# A nanobody against a PilZ domain-containing protein

An arginine projects from a loop beside a patch of phenylalanines and leucines at this site on a PilZ domain-containing protein from Planctomycetia.

Target sequence: MLESDYLARFRQLTRSVSWGIELPSSWKNYFQEKGPSPSYPGDGRMHPRIRLRTHGVVFFDNPLPSVPRSSRPMGVYTKDFSRQGCGFLINEQLFPEEEIRLVLPSFWTRLTVVRARRITSHCYEIGATLNQRFDPEERAFQPCAVHGPSSLPSSAASTASV

Starting nanobody: QVQLQESGGGLVQAGDSLRLSCTTSGSLLSGNGRGWFRQAPGEEREFGASILVFDNTYYADSVKGRFTISRDNAKNTVYLQMNSLKAEDTAVYYCAADELGFEISEEDYEYWGQGTQVTVSS

The two are predicted to dock like this:
Amino acid sequence: MLESDYLARFRQLTRSVSWGIELPSSWKNYFQEKGPSPSYPGDGRMHPRIRLRTHGVVFFDNPLPSVPRSSRPMGVYTKDFSRQGCGFLINEQLFPEEEIRLVLPSFWTRLTVVRARRITSHCYEIGATLNQRFDPEERAFQPCAVHGPSSLPSSAASTASV
Amino acid sequence: QVQLQESGGGLVQAGDSLRLSCTTSGSLLSGNGRGWFRQAPGEEREFGASILVFDNTYYADSVKGRFTISRDNAKNTVYLQMNSLKAEDTAVYYCAADELGFEISEEDYEYWGQGTQVTVSS
Repeated sequence: MLESDYLARFRQLTRSVSWGIELPSSWKNYFQEKGPSPSYPGDGRMHPRIRLRTHGVVFFDNPLPSVPRSSRPMGVYTKDFSRQGCGFLINEQLFPEEEIRLVLPSFWTRLTVVRARRITSHCYEIGATLNQRFDPEERAFQPCAVHGPSSLPSSAASTASV
Repeated sequence: QVQLQESGGGLVQAGDSLRLSCTTSGSLLSGNGRGWFRQAPGEEREFGASILVFDNTYYADSVKGRFTISRDNAKNTVYLQMNSLKAEDTAVYYCAADELGFEISEEDYEYWGQGTQVTVSS
């Protein structure tokens, strides 16, 4: 997949997802903020994170069994990155150990949530471990597999005679 | 194999402008990290400027407002526009690349050019 095709596909995706992220009114020019971010205690960082602000999209490929998740993707605002992890903002609480796919304008990643903090009623700050980074490819946009009750064998629907 | 080639160095007068270029060849994607570092005689190499993922740019305090990093992905080329040059800017300028695009520290850049000399006379 060419980088230009991937970016066009990403922009199309951003127009089809829900956002609803409400930043604090005191956070002016969020997308222009630059420089190193502070380390968080206990996150295991070997390298400081750098503020890298853009729009992204999260897919919930592997939801936790006790946490209902829609198969639909959601918009996010990235916060910062390092070799080991990233931070982002989302309008939904996430929980430690959730595994998610984060799609960005020039690459995509698999993450494990480490922490979440509520910033406003419609903004949660998420810290995550960067498990793997991928170059532009069609797989980045693959819809989530169906999970939970709708993914059960269709024994009640397709095999009702048994 | 990735190779970086700097060009555009030379001798200029204080207050002049100069534009450095760095062309990348090989399998490295154009959207990843690129940086300019510099080393004055008898000093350690220091960070100058970087352009990271999402075209986020970073500058050392000593060059902020005078230097501008940019890139042309179609040409696999990164540029450093250096304005209002000072004698303190005299150094060998190195282009560097980072496959992840998240780092500004010298130790995290995997690929390096040979360097180009910039000399600013007062």

All structures and effects here come from comparing computed models, not from measurements. Numbering is sequential along each chain, not by an antibody scheme. Each step makes a replacement in the baseline, the best nanobody so far.

## Gly31Asn

Q: What does Gly31Asn do in CDR1?

A: Predicted affinity increases. Glycine only grazes target Glu3. Asparagine hydrogen-bonds to Glu3 and the backbone of target Ser106, while its own backbone bonds to target Arg133. Binder Leu29 and Ser30 also gain contacts, suggesting that the amide helps seat the loop. Asn31 joins the baseline.

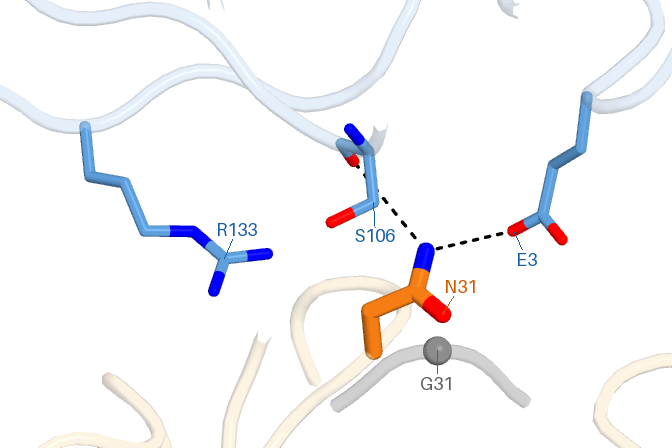
Gly31Asn, with the old residue gray, the new one orange and target Glu3, Ser106 and Arg133 blue. The close-ups each come from a single predicted structure, whose polar contacts are dashed; some don't hold up in repeat predictions, and the text doesn't count them.

## Asn31Thr

Q: How does Asn31Thr, another polar option, compare?

A: It decreases predicted affinity. Threonine makes no lasting contact, and the neighbors' gains disappear. Like glycine, it probably lacks the reach of the amide. Asn31 stays.

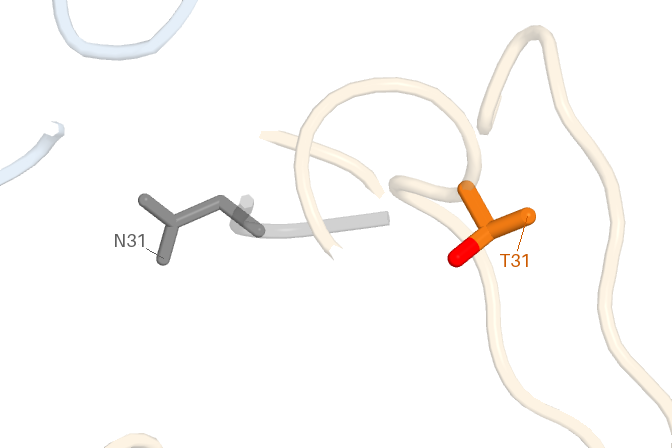
Asn31Thr, with the old binder superimposed on the new pose and no target residue near enough to draw.

## Glu110Asp

Q: What follows when Glu110Asp shortens an acid in CDR3?

A: Predicted affinity decreases, so Glu110 remains. Neither acid touches the target steadily here. Binder Phe54 loses target Phe81, and binder Thr57 its bond to target Lys34, but the contacts do not explain these distant changes.

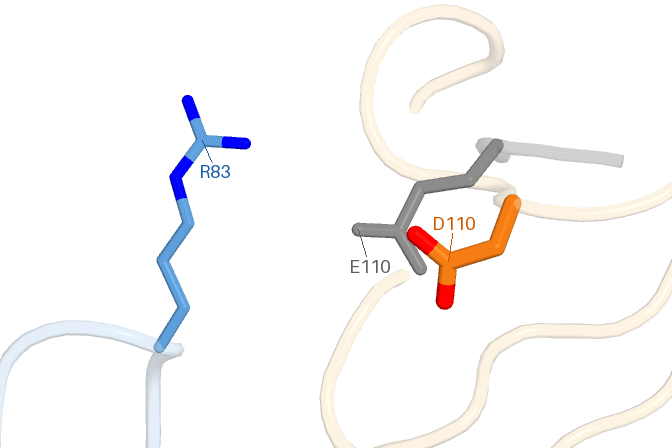
Glu110Asp with target Arg83.

## Glu103Asn

Q: What is the effect of Glu103Asn, which removes a CDR3 charge?

A: Predicted affinity is about unchanged. Asparagine gives up glutamate's salt bridge and hydrogen bond to target Arg83, and binder Asn31 and Phe54 also shed contacts. An exposed ion pair may gain little over contact with water. The baseline keeps Glu103.

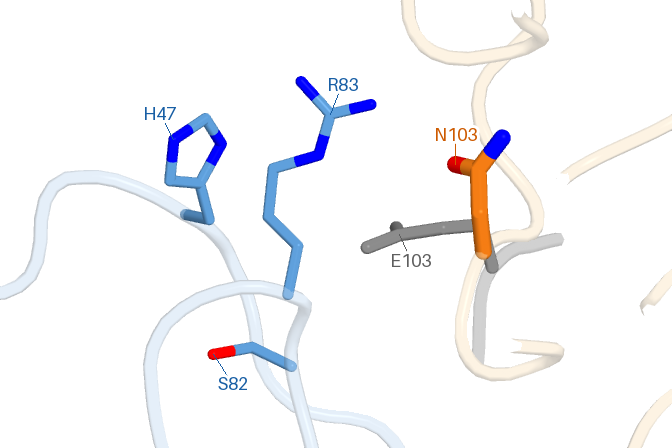
Glu103Asn with target His47, Ser82 and Arg83.

## Phe102Gln

Q: How does CDR3 respond to Phe102Gln?

A: Predicted affinity decreases sharply, and the variant cannot be placed reliably on the target. The ring lies against target Phe81, Ser82, Phe107 and Leu130, a mostly nonpolar surface that probably suits an amide poorly. Phe102 stays.

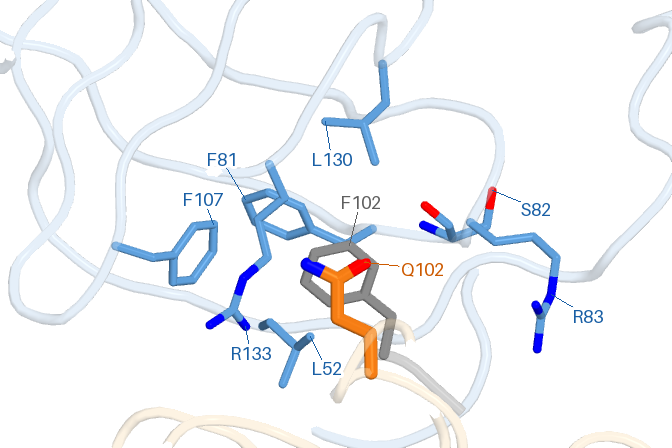
Phe102Gln, superimposed on the earlier pose, with target Phe81, Ser82, Phe107 and Leu130 among the residues drawn.

## Ser30Arg

Q: What does Ser30Arg change in CDR1?

A: Predicted affinity increases. The backbone bonds to target Arg133 and Asp135 persist, and arginine also rests against Asp135. Added surface and complementary charge plausibly outweigh the lost bond from binder Asn31 to target Ser106. Arg30 is carried forward.

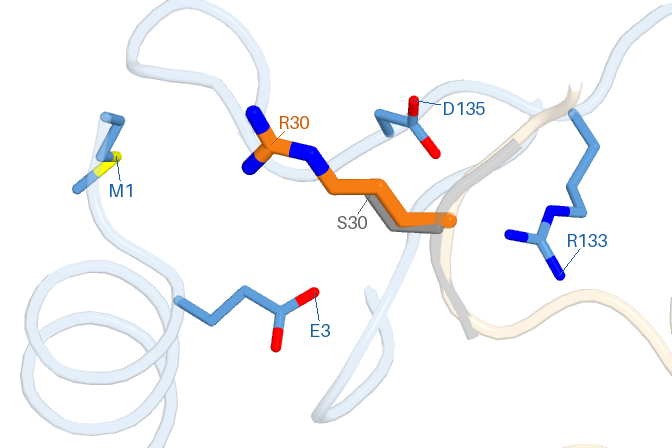
Ser30Arg with target Met1, Glu3, Arg133 and Asp135.

## Ser105Arg

Q: And what does Ser105Arg do in CDR3?

A: It increases predicted affinity. Serine has no steady partner, whereas arginine reaches target Pro48, and binder Ile104 picks up target Pro36. Arginine's long chain probably supplies useful packing against the proline ring. The baseline now includes Arg105.

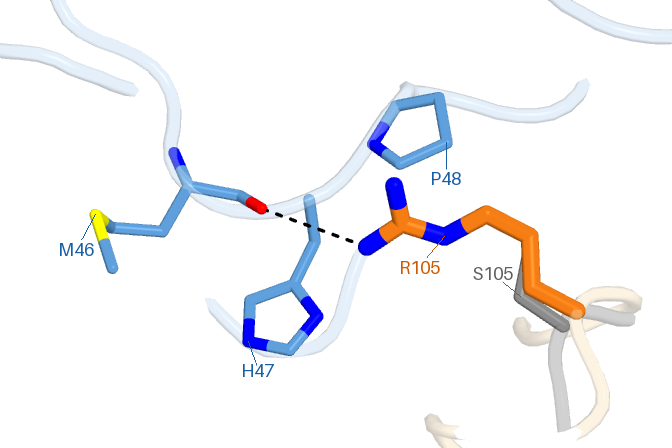
Ser105Arg with target Met46, His47 and Pro48.

## Leu52Ala

Q: What comes of Leu52Ala in CDR2?

A: A large decrease in predicted affinity follows. Binder Leu52 meets the target's own Leu52, while alanine just brushes target Ile50. Binder Phe54 and Tyr58 lose contacts too, suggesting that leucine supports the surrounding interface. It is retained.

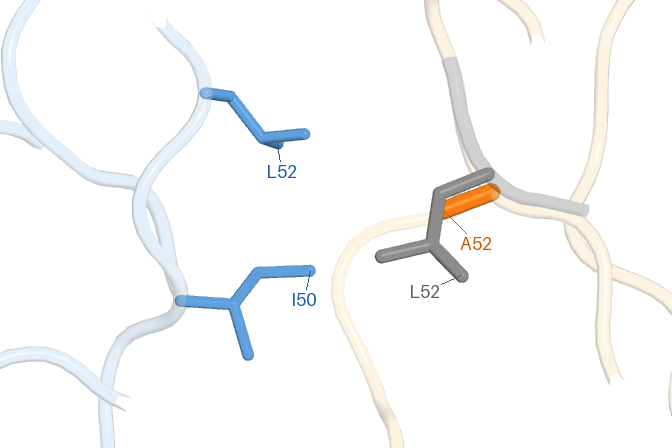
Leu52Ala with target Ile50 and Leu52.

## Thr57Val

Q: How does Thr57Val, which swaps a CDR2 hydroxyl for a methyl, fare?

A: Predicted affinity holds roughly level. Both residues bond to target Lys34 through their backbone, which probably makes the hydroxyl dispensable. Thr57 stays.

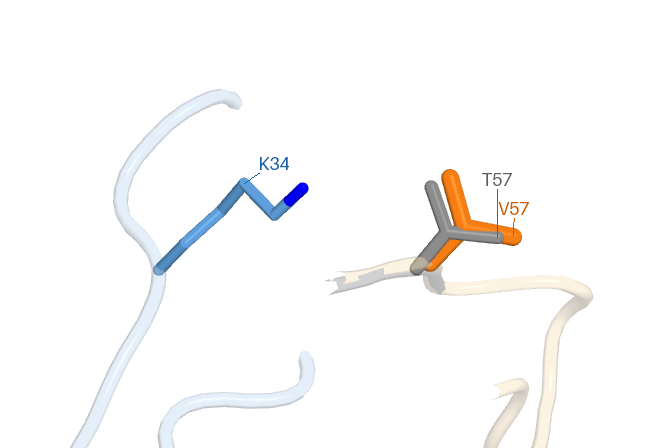
Thr57Val with target Lys34.

## Phe102Leu

Q: What happens with Phe102Leu, a nonpolar replacement?

A: Predicted affinity decreases steeply. Leucine keeps target Phe81 and Ser82 but misses Phe107 and Leu130, and contacts elsewhere shift. Taken with glutamine, this suggests that the site needs the ring's breadth as well as its hydrophobicity. Phe102 remains.

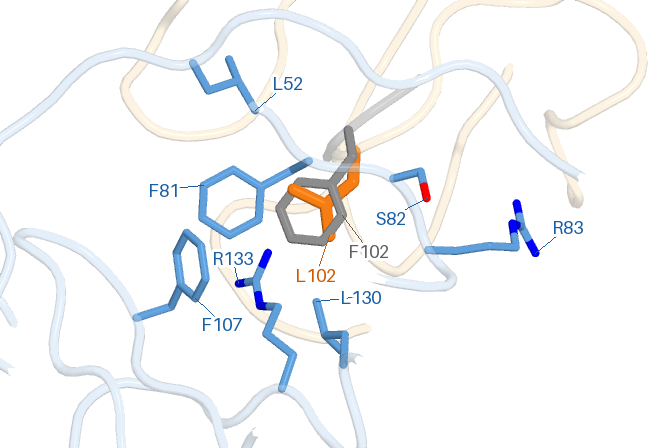
Phe102Leu with target Phe81, Ser82, Phe107 and Leu130 among the residues drawn.

## Phe54Tyr

Q: What does the hydroxyl added by Phe54Tyr do in CDR2?

A: It greatly decreases predicted affinity. Tyrosine keeps target Leu52, Pro105 and Phe107 but loses Thr54, Phe81 and Leu104. Binder Asn31 also loses its bonds to target Glu3 and Arg133. The pocket likely has little room for a polar tip, and Phe54 is kept.

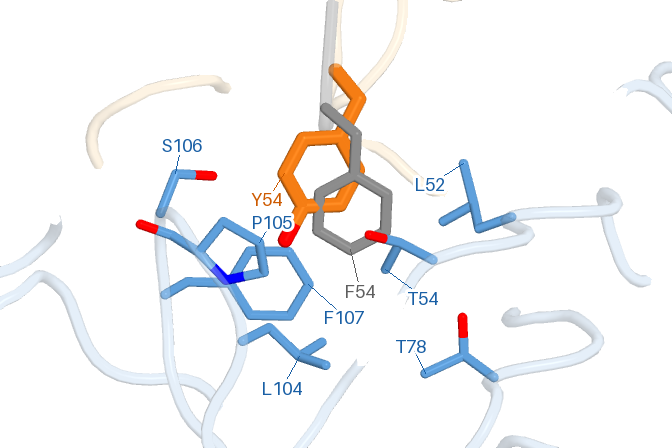
Phe54Tyr with target Leu52, Thr54, Leu104, Pro105 and Phe107 among the residues drawn.

## Leu29His

Q: How does Leu29His fare in CDR1?

A: Predicted affinity decreases. Histidine preserves the packing against target Arg133 and Asp135 and even adds a hydrogen bond to Asp135, so the contacts do not explain the decline. The baseline keeps Leu29.

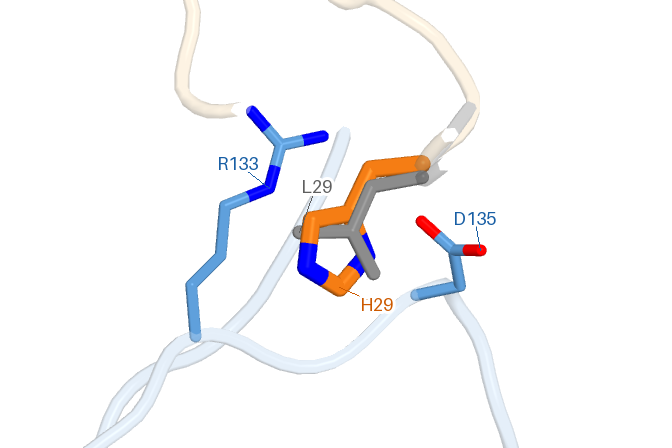
Leu29His with target Arg133 and Asp135.

## Phe102Lys

Q: What does Phe102Lys, with its long charged chain, bring?

A: The decrease in predicted affinity is large, and no dependable binding arrangement emerges. Lysine lacks the broad ring and would probably bury a charge against target Phe81, Phe107 and Leu130. Phe102 stays.

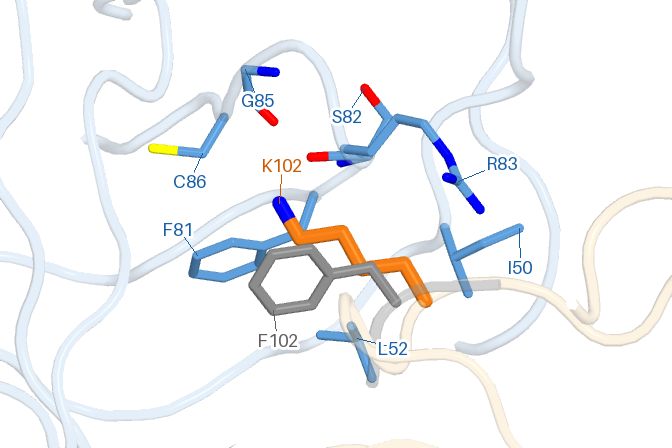
Phe102Lys, superimposed on the earlier pose, with target Leu52, Phe81, Ser82 and Arg83 among the residues drawn.

## Arg30Ser

Q: With binder Arg105 now present, what does the reversal Arg30Ser do?

A: It decreases predicted affinity. Serine keeps the backbone bonds to target Arg133 and Asp135 but lacks arginine's packing against Glu3 and Asp135. This again suggests that the side chain itself contributes, and Arg30 remains.

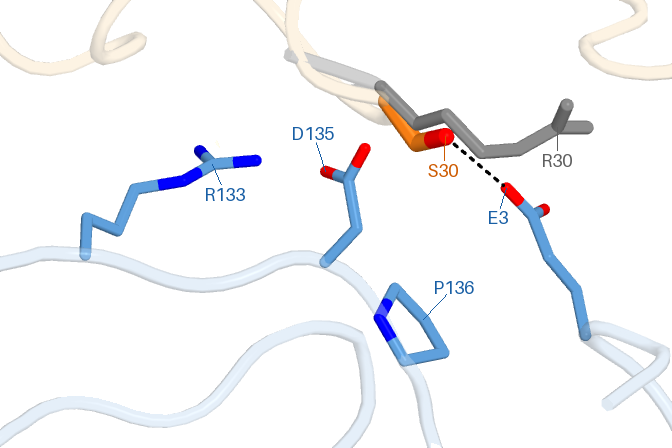
Arg30Ser with target Glu3, Arg133, Asp135 and Pro136.

## Val53Ile

Q: What difference does the extra carbon of Val53Ile make in CDR2?

A: Predicted affinity decreases sharply. Both residues touch target Leu52 and Phe107, but neighboring binder Leu52 loses its hold on target Leu52. Crowding is a possible cause, and a new salt bridge from binder Arg30 to target Asp135 does not compensate. Val53 stays.

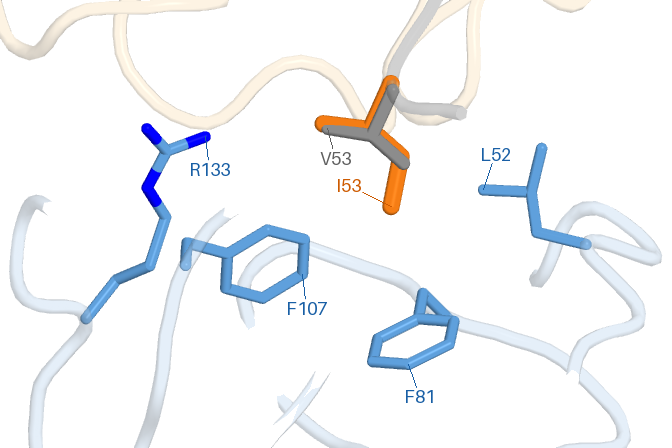
Val53Ile with target Leu52, Phe81, Phe107 and Arg133.

## Leu100Arg

Q: What is the result of Leu100Arg in CDR3?

A: Predicted affinity decreases markedly. Leucine lies against target Arg83 and Arg133. The new arginine bonds to the backbone of Arg83 but stops packing against Arg133. A positive charge between these arginines is probably repelled. Leu100 is kept.

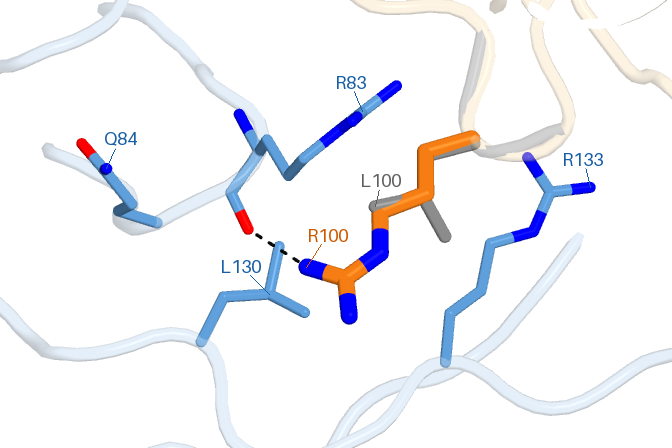
Leu100Arg with target Arg83, Gln84, Leu130 and Arg133.

## The resulting design

The best design is Ser30Arg/Gly31Asn/Ser105Arg. Its predicted affinity is far above that of the starting nanobody, and its interface is modelled with confidence.

Final nanobody: QVQLQESGGGLVQAGDSLRLSCTTSGSLLRNNGRGWFRQAPGEEREFGASILVFDNTYYADSVKGRFTISRDNAKNTVYLQMNSLKAEDTAVYYCAADELGFEIREEDYEYWGQGTQVTVSS

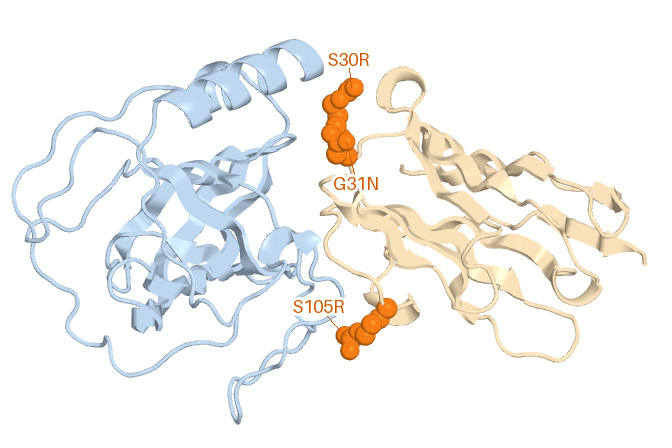
The final complex, with the target pale blue, the binder pale orange and the side chains that differ from the start as orange spheres.

## What this target wants

The predictions favor a closely fitted nonpolar core. Binder Leu52, Val53, Phe54 and Phe102 cover the patch formed by target Leu52, Phe81, Leu104, Phe107 and Leu130. Every replacement tried in this core, whether smaller, larger or more polar, greatly decreases predicted affinity.

Around the core, they favor long or polar side chains with a partner in reach: binder Asn31 bonding to target Glu3, binder Arg30 against target Glu3 and Asp135, and binder Arg105 against target Pro48.

Near target Arg83, the models favor leucine over arginine at binder position 100. They also favor glutamate over aspartate at 110, which forms a salt bridge with Arg83 in the final complex. Binder positions 57 and 103 tolerate the replacements tried. The predictions argue against trading fit for an extra hydrogen bond, since both Leu29His and Leu100Arg add one yet decrease predicted affinity.